# Mutations in a nanobody modelled against a bacterial phasin domain-containing protein

The starting design was a 121-residue nanobody (VHH), modelled lying across helices and adjoining loops of its target, a bacterial phasin domain-containing protein. All structures and effects on binding described here were predicted computationally, and none was measured in a laboratory.

Target sequence: MNIEQHMAAATRIERSLQKCTVQDWEMKIEGAMLAGTHWLNATLHRMGVTQPAADVFHSYLLTVNEYRRLCVAADETVRALSEIEDLRPPFVRGNWQGAQAAADRALALLSAIRVKVTQAG

Starting nanobody sequence: QVQLVESGGGSVQAGGSLRLSCAASGYTDRIAWMAWFRQAPGKGDERVAVIFIGTGWTNYADSVKGRFTISQDNAKNTVYLQMNSLKPEDTALYYCASFVRRFGGGDELNWGQGTQVTVSS

Predicted starting complex, target first:
């Protein structure tokens, strides 16, 4: 996907997330991961680090060299997305206590990604 | 394989404090989070605390909030559980767990053998 397609998809997903309630903690975590992935790809394409034909889908599927390369380019964004991805096993699949706090954390990390990528900071 | 070794268990009177340690060793890729679990006699396992290694974000079981603190020393690949205001109901075998994201794909949940904590009246 090109930069504009990624940004449009991220924006649409974030608009849908605004309709979630406190009981939608799973959807908040999943949506934050999806929108955050789009924001990451938009900034990687803009920087020339990746091409539209080679989108990154999950940071945990990367080799160590690929992960390090992305961290050099977009360290804060890659790390924030990685935490959102890592909230899923305990709080989405594992049904651990505190899933609402984890969902709030996921949305905060997504907001930090959006701000960094849109250069509002 | 990641190996986890707990230490710091023992006997203490109610109102006392203990500090548990969990040292991770071996060929560790990316440790996403580490957690403390406990198993009291005749009860199932309870997740006590979790720390996300990359960001330091933490979450606690309601039964220990305000009394227990999880922390990390990334230079030593070690997490700690500071247990204050201990109660007899905190008596349990305490386990450390780690969730590893292997570069190139795959994930792994590892367990330590545990350290006994006994709190007497």
């Amino acid at each position: 996907m090109n930069i504009e397609q990624h940004m449009a998809a991220a924006t649409r997903i974030e608009r849908s997330l605004q309709k979630c309630t406190v009981q939608d903690w799973e959807m908040k975590i999943e949506g934050a991961m999806l929108a955050g992935t789009h924001w990451l790809n938009a900034t990687l394409h803009r920087m020339g680090v990746t091409q539209p034909a080679a989108d990154v889908f999950h940071s945990y599927l990367l080799t160590v060299n690929e992960y390090r390369r992305l961290c050099v380019a977009a360290d804060e964004t890659v790390r924030a997305l990685s935490e959102i991805e890592d909230l899923r096993p305990p709080f989405v699949r594992g049904n651990w206590q505190g899933a609402q706090a984890a969902a709030d954390r996921a949305l905060a990390l997504l907001s930090a990604i959006r701000v960094k990528v849109t250069q509002a900071g | 394989q990641v190996q986890l070794v707990e230490s710091g268990g023992g006997s203490v009177q109610a109102g006392g404090s203990l500090r548990l340690s969990c040292a991770a060793s071996g060929y560790t890729d990316r440790i996403a989070w580490m957690a403390w679990f406990r198993q009291a006699p005749g009860k199932g396992d309870e997740r006590v605390a979790v720390i996300f290694i990359g960001t330091g974000w933490t979450n606690y079981a309601d039964s220990v909030k305000g009394r227990f603190t999880i922390s990390q020393d990334n230079a030593k690949n070690t997490v700690y559980l500071q247990m204050n205001s201990l109660k007899p109901e905190d008596t349990a075998l305490y386990y450390c767990a780690s969730f590893v994201r292997r570069f190139g794909g795959g994930d792994e949940l590892n367990w330590g053998q545990g350290t006994q904590v006994t709190v007497s009246s």

Residues are numbered sequentially along each chain rather than by an antibody scheme, and all mutations are in the binder. In CDR1, Arg30 formed a salt bridge with target Asp86, and Trp33 rested against target Pro90 and Trp96. Binder Ala35, Phe37, Arg47 and Val50 also gathered around Trp96. In CDR2, Phe52 and Trp57 covered target Leu87 and Phe91. In CDR3, Arg101 paired with target Asp86, while Phe103 lay against target Thr63, Val64 and Tyr67.

Step 1. W33F in CDR1 and F99Y in CDR3 together had a strongly positive predicted effect, and this design became the running best. Phe33 kept the contacts with target Pro90 and Trp96 using a smaller ring, and Tyr99 stayed against target Pro89 while adding a hydroxyl. Elsewhere, binder Phe52 reached target Glu83 and binder Thr55 gained a hydrogen bond to target Arg105, while binder Asp62 lost its backbone hydrogen bond to target Gln97. Aromatic faces generally suit proline rings, and the new pair may have let CDR2 settle more closely, but neither mutation can be credited alone.

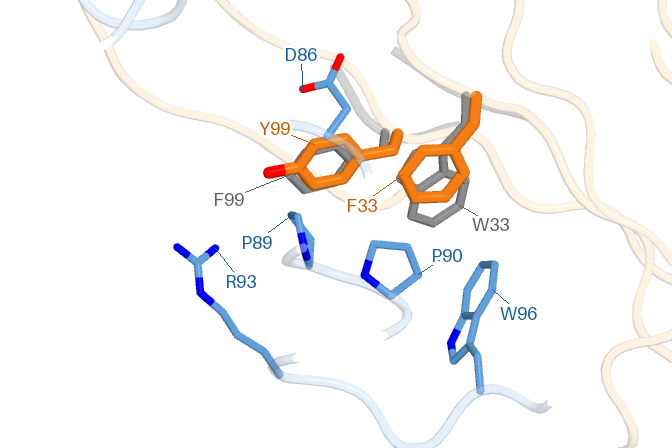
W33F and F99Y near target Pro89, Pro90 and Trp96, with old side chains in gray, new ones in orange and target residues in blue. Throughout, dashed lines are the polar contacts of just the one model drawn; a bond that most other predictions lack is treated as absent in the text.

Step 2. V50W in CDR2 and F103L in CDR3 were expected to reduce affinity greatly. In the running best, Val50 touched target Trp96, and Phe103 touched target Thr63, Val64 and Tyr67. The mutant could not be placed reliably on the target, so its contacts were unknown. Crowding by the much larger tryptophan and loss of the ring at position 103 were both plausible causes.

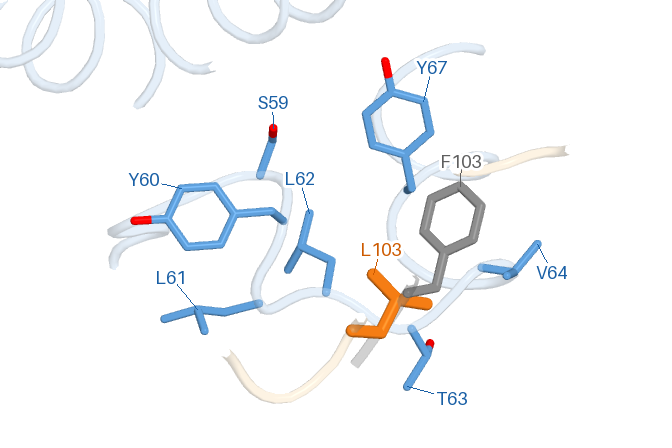
F103L, shown with target Thr63, Val64 and Tyr67.

Step 3. Pairing F103L with G104A had a negative predicted effect. Leu103 retained target Thr63 and Val64 but no longer reached Tyr67, and Ala104 lost the backbone-to-backbone hydrogen bond that glycine had made with target Leu62. Either loss could have contributed. Because this design still had a defined placement with Leu103, V50W became the likelier source of the disruption in step 2.

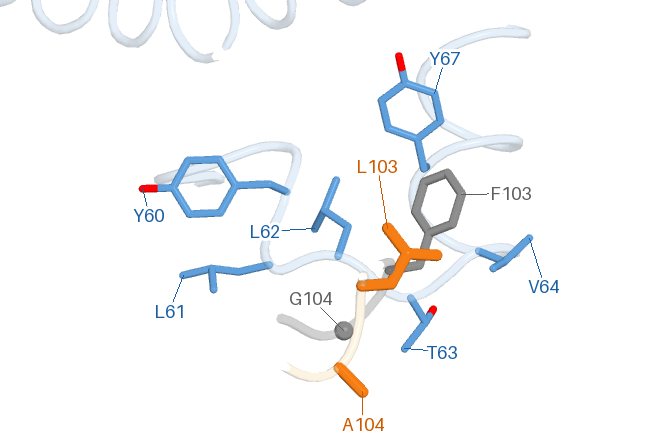
F103L and G104A beside target Leu62, Thr63, Val64 and Tyr67.

Step 4. The single CDR3 mutation D107S was expected to enhance affinity and was carried into the running best. Neither aspartate nor serine at this position touched the target consistently, so contacts did not explain the gain. Removing a negative charge may have favored the bound shape of the loop or eased its approach to the target's acidic Glu83, Glu85 and Asp86.

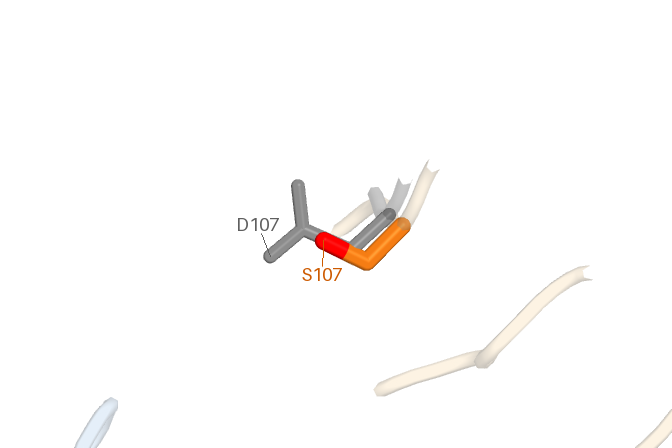
D107S, with no target residue near enough to be drawn.

Step 5. For A32G in CDR1 with V100T in CDR3, the predicted effect was negative. Ala32 had rested on target Asp86, which glycine only grazed, and position 100 had no stable target contact in either form. Binder Arg101 exchanged its hydrogen bond to the backbone of target Glu85 for one to target Ser59. Losing the alanine methyl group may have loosened the fit around Asp86, although an indirect effect of Thr100 could not be excluded.

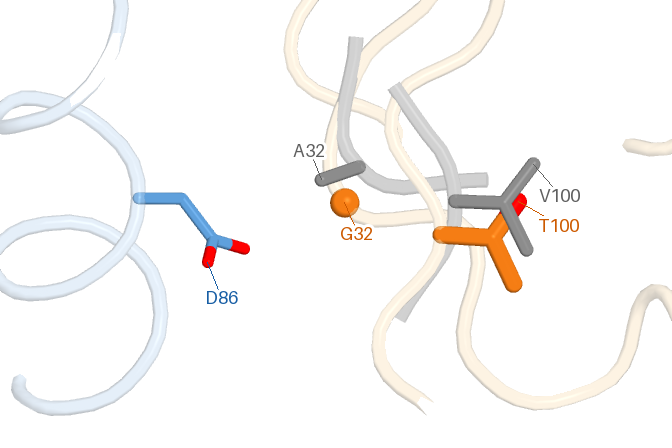
A32G and V100T, shown with target Asp86.

Step 6. R101S and L109I, both in CDR3, were expected to reduce affinity sharply. Arg101 had lain against target Tyr60 and Asp86, hydrogen-bonded to the Glu85 backbone and formed a salt bridge with Asp86. Serine offered only a hydrogen bond to Asp86. Ile109 brushed target Trp96, whereas leucine had made no lasting contact. The loss of arginine's reach and charge was the likelier cause, and a new salt bridge between binder Asp29 and target Arg68 did not compensate.

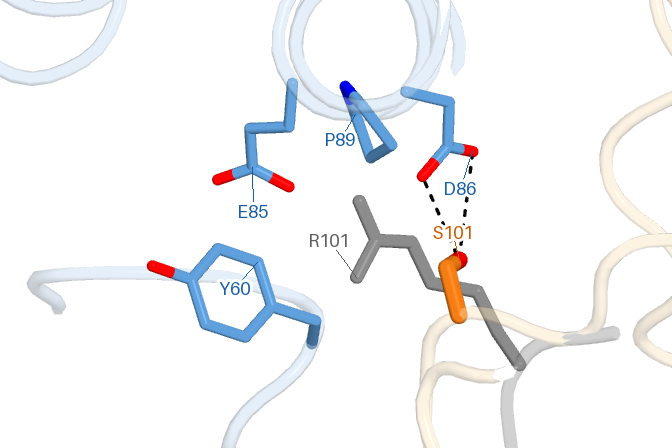
R101S among target Tyr60, Glu85, Asp86 and Pro89.

Step 7. A large negative predicted effect followed from combining V50F with R101M. Phe50 pressed against target Phe91 and Trp96, which valine only skimmed in the running best, but binder Arg47 lost its packing against Trp96 and binder Phe52 lost Phe91. Met101 kept target Tyr60 while giving up the salt bridge and hydrogen bond. Together with step 6, this suggested that length without charge was insufficient at position 101, though the larger residue at position 50 may also have displaced its neighbors.

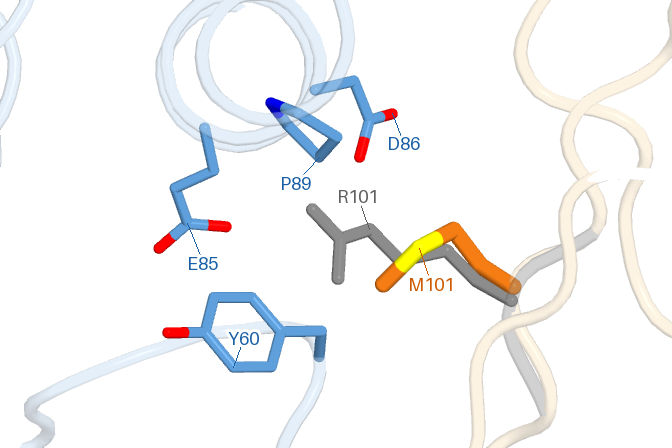
R101M with target Tyr60, Glu85, Asp86 and Pro89.

Step 8. F103I, made alone, was expected to reduce affinity. Isoleucine preserved the contacts with target Thr63 and Val64 but not Tyr67. Backbone hydrogen bonds also disappeared between binder Gly104 and target Leu62, and between binder Gly105 and target Tyr60. The phenyl ring therefore appeared both to reach Tyr67 and to help hold the adjacent backbone in place.

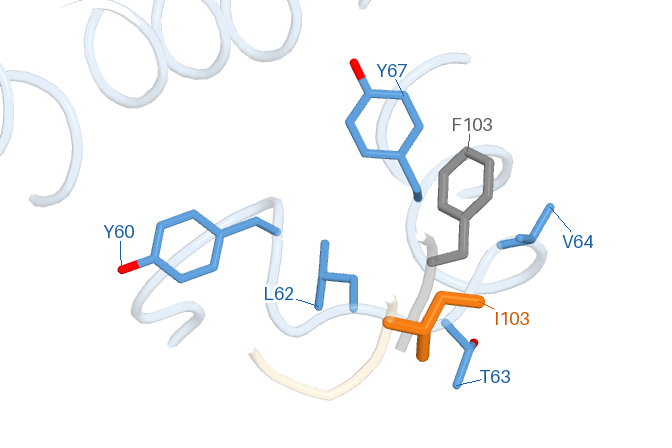
F103I near target Leu62, Thr63, Val64 and Tyr67.

Step 9. The predicted effect of F103V was negative. Of the ring's former partners, the smaller valine kept only target Thr63, and the bond between binder Gly104 and target Leu62 was lost. Binder Arg30 came to lie against target Tyr67 without making up the difference. As with leucine and isoleucine, hydrophobicity alone seemed unable to replace a long, flat aromatic side chain.

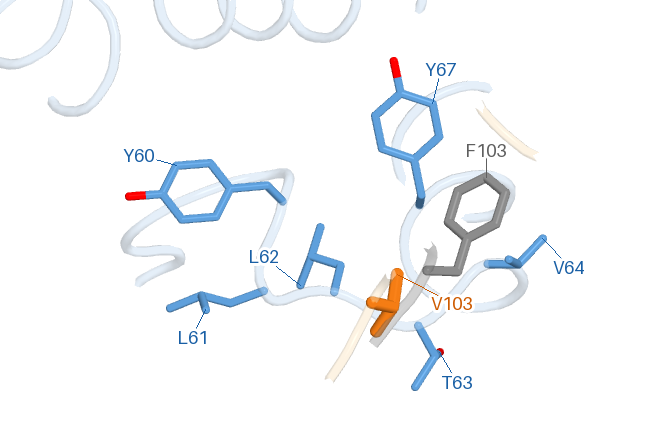
F103V next to target Thr63, Val64 and Tyr67.

Step 10. R30S in CDR1 and N59D in CDR2 left predicted affinity essentially unchanged, and the running best was retained. Ser30 lost the salt bridge to target Asp86. Asp59 remained at the fringe of target Gly98 and Ala101, without asparagine's light contact with Gln97. Binder Arg101 lost its bond to the Glu85 backbone but gained hydrogen bonds to target Ser59 and Ser82. The Arg30 salt bridge thus looked dispensable, unless the other changes offset its loss.

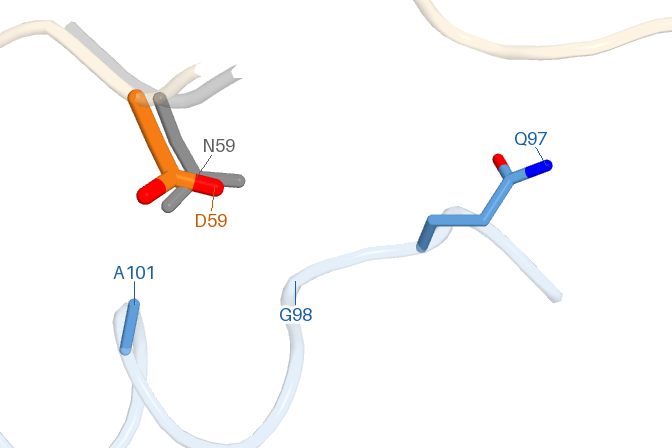
N59D beside target Gln97, Gly98 and Ala101.

Step 11. G104T in CDR3 was expected to reduce affinity. Threonine made only glancing contact with target Leu61 and lost glycine's backbone hydrogen bond to target Leu62. The bonds from binder Gly105 to target Tyr60 and from binder Arg101 to target Glu85 also vanished. Glycine allows close approach and backbone angles that other residues resist, which may explain why neither alanine nor threonine preserved the pairing.

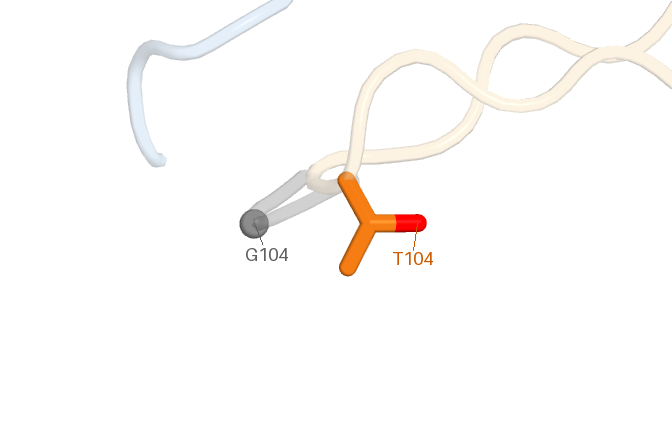
G104T with the old binder superimposed on the new pose, and no target residue close enough to appear.

Step 12. R30L in CDR1 with L109N in CDR3 gave a negative predicted effect. Leu30 traded the salt bridge with target Asp86 for a faint contact with target Val64, while position 109 still had no consistent partner. Binder Trp57 lost target Ala101, and binder Arg101 shifted its hydrogen bonding from target Glu85 to Ser59 and Ser82. Since losing the same salt bridge had been tolerated in step 10, that loss alone was an incomplete explanation.

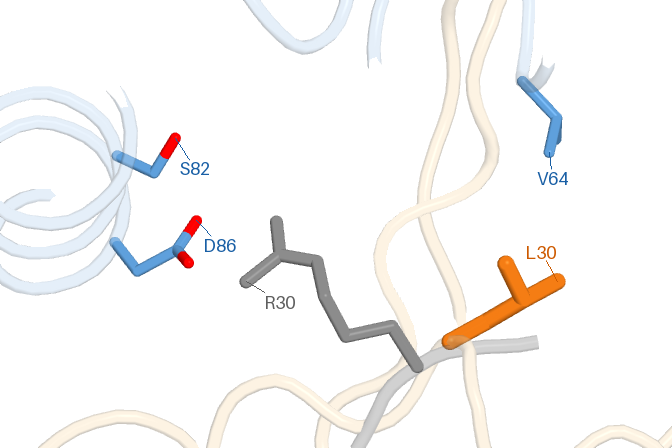
R30L, shown with target Val64, Ser82 and Asp86.

Step 13. W57S in CDR2 and G105A in CDR3 were together expected to reduce affinity severely. Trp57 had spanned target Leu87, Phe91, Ala101, Ala102 and Arg105, and Gly105 had bonded to the backbone of target Tyr60. No dependable arrangement of the mutant complex emerged. Serine probably could not cover the broad, largely nonpolar patch under the tryptophan, but alanine may also have distorted CDR3.

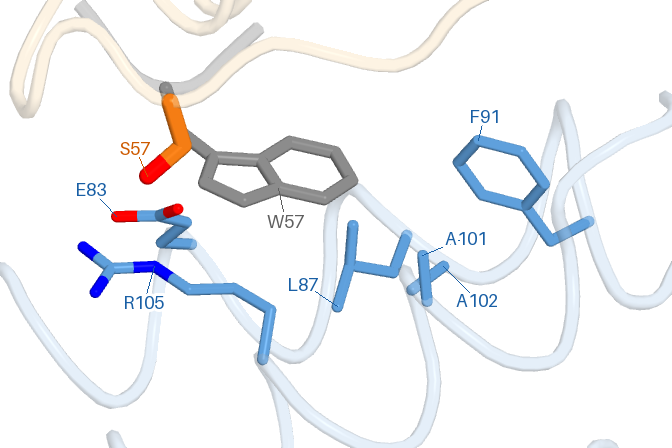
W57S with target Leu87, Phe91, Ala101, Ala102 and Arg105.

Step 14. For T55S in CDR2 with R102Y in CDR3, the predicted effect was positive, and both entered the running best. Ser55 kept the hydrogen bonds to target Glu83 and Arg105 while losing threonine's packing against Glu83, suggesting that the hydroxyl was the useful group. Tyr102, like the arginine before it, made only marginal contact with target Tyr60. These contacts did not reveal why the design improved or which mutation was responsible.

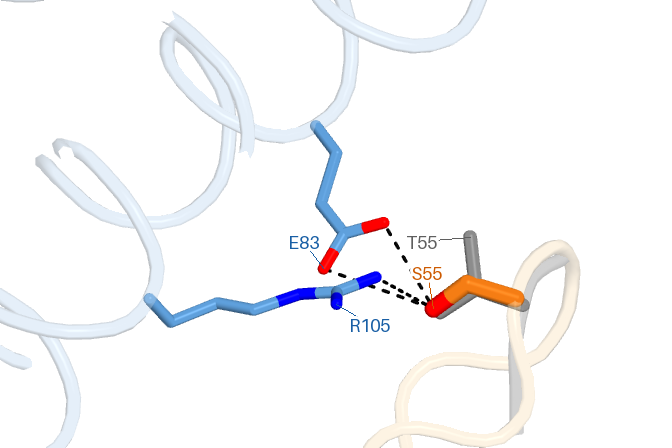
T55S near target Glu83 and Arg105.

Step 15. N59R alone had a strongly negative predicted effect. Asparagine had lightly touched target Gln97, Gly98 and Ala101, whereas arginine lay firmly against Ala101. That closer contact did not itself explain the result. Since aspartate had been tolerated in step 10, a long, positive side chain may have crowded the site or been repelled by target Arg105.

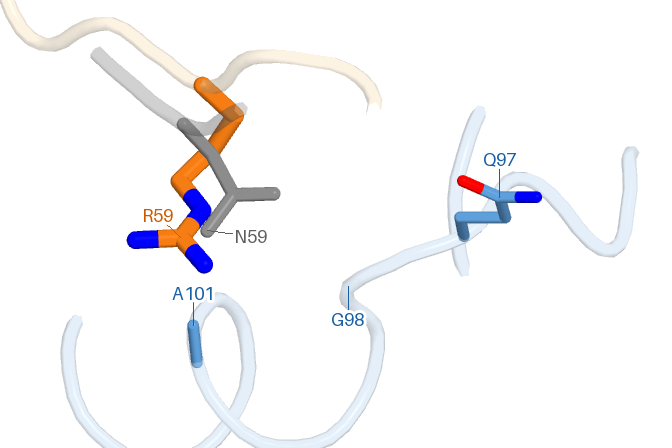
N59R beside target Gln97, Gly98 and Ala101.

The best design overall came from step 14 and carried W33F, T55S, F99Y, R102Y and D107S. Its predicted binding was far better than that of the starting design, and its interface was modelled with confidence.

Final nanobody sequence: QVQLVESGGGSVQAGGSLRLSCAASGYTDRIAFMAWFRQAPGKGDERVAVIFIGSGWTNYADSVKGRFTISQDNAKNTVYLQMNSLKPEDTALYYCASYVRYFGGGSELNWGQGTQVTVSS

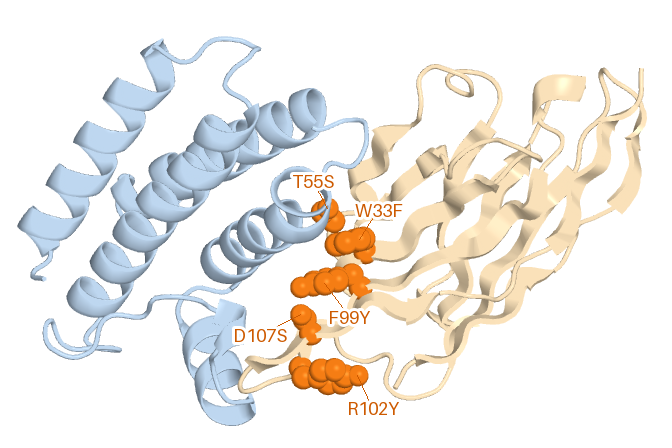
The whole final complex, with the target in pale blue, the binder in pale orange and side chains that differ from the start as orange spheres.

The predictions favored a binder that covered the target's nonpolar patches with aromatic side chains: Phe33 at target Pro90 and Trp96, Tyr99 at target Pro89, Phe52 and Trp57 at target Leu87 and Phe91, and Phe103 at target Thr63, Val64 and Tyr67. They also favored a long, positive Arg101 facing target Asp86, alanine at binder position 32, a small hydroxyl residue at 55, serine over aspartate at 107, and glycines at 104 and 105 for backbone pairing. Single mutations argued against aliphatic residues at binder position 103, threonine at 104 and arginine at 59. Paired mutations argued, less directly, against enlarging Val50, shrinking Trp57 or removing the charge of Arg101.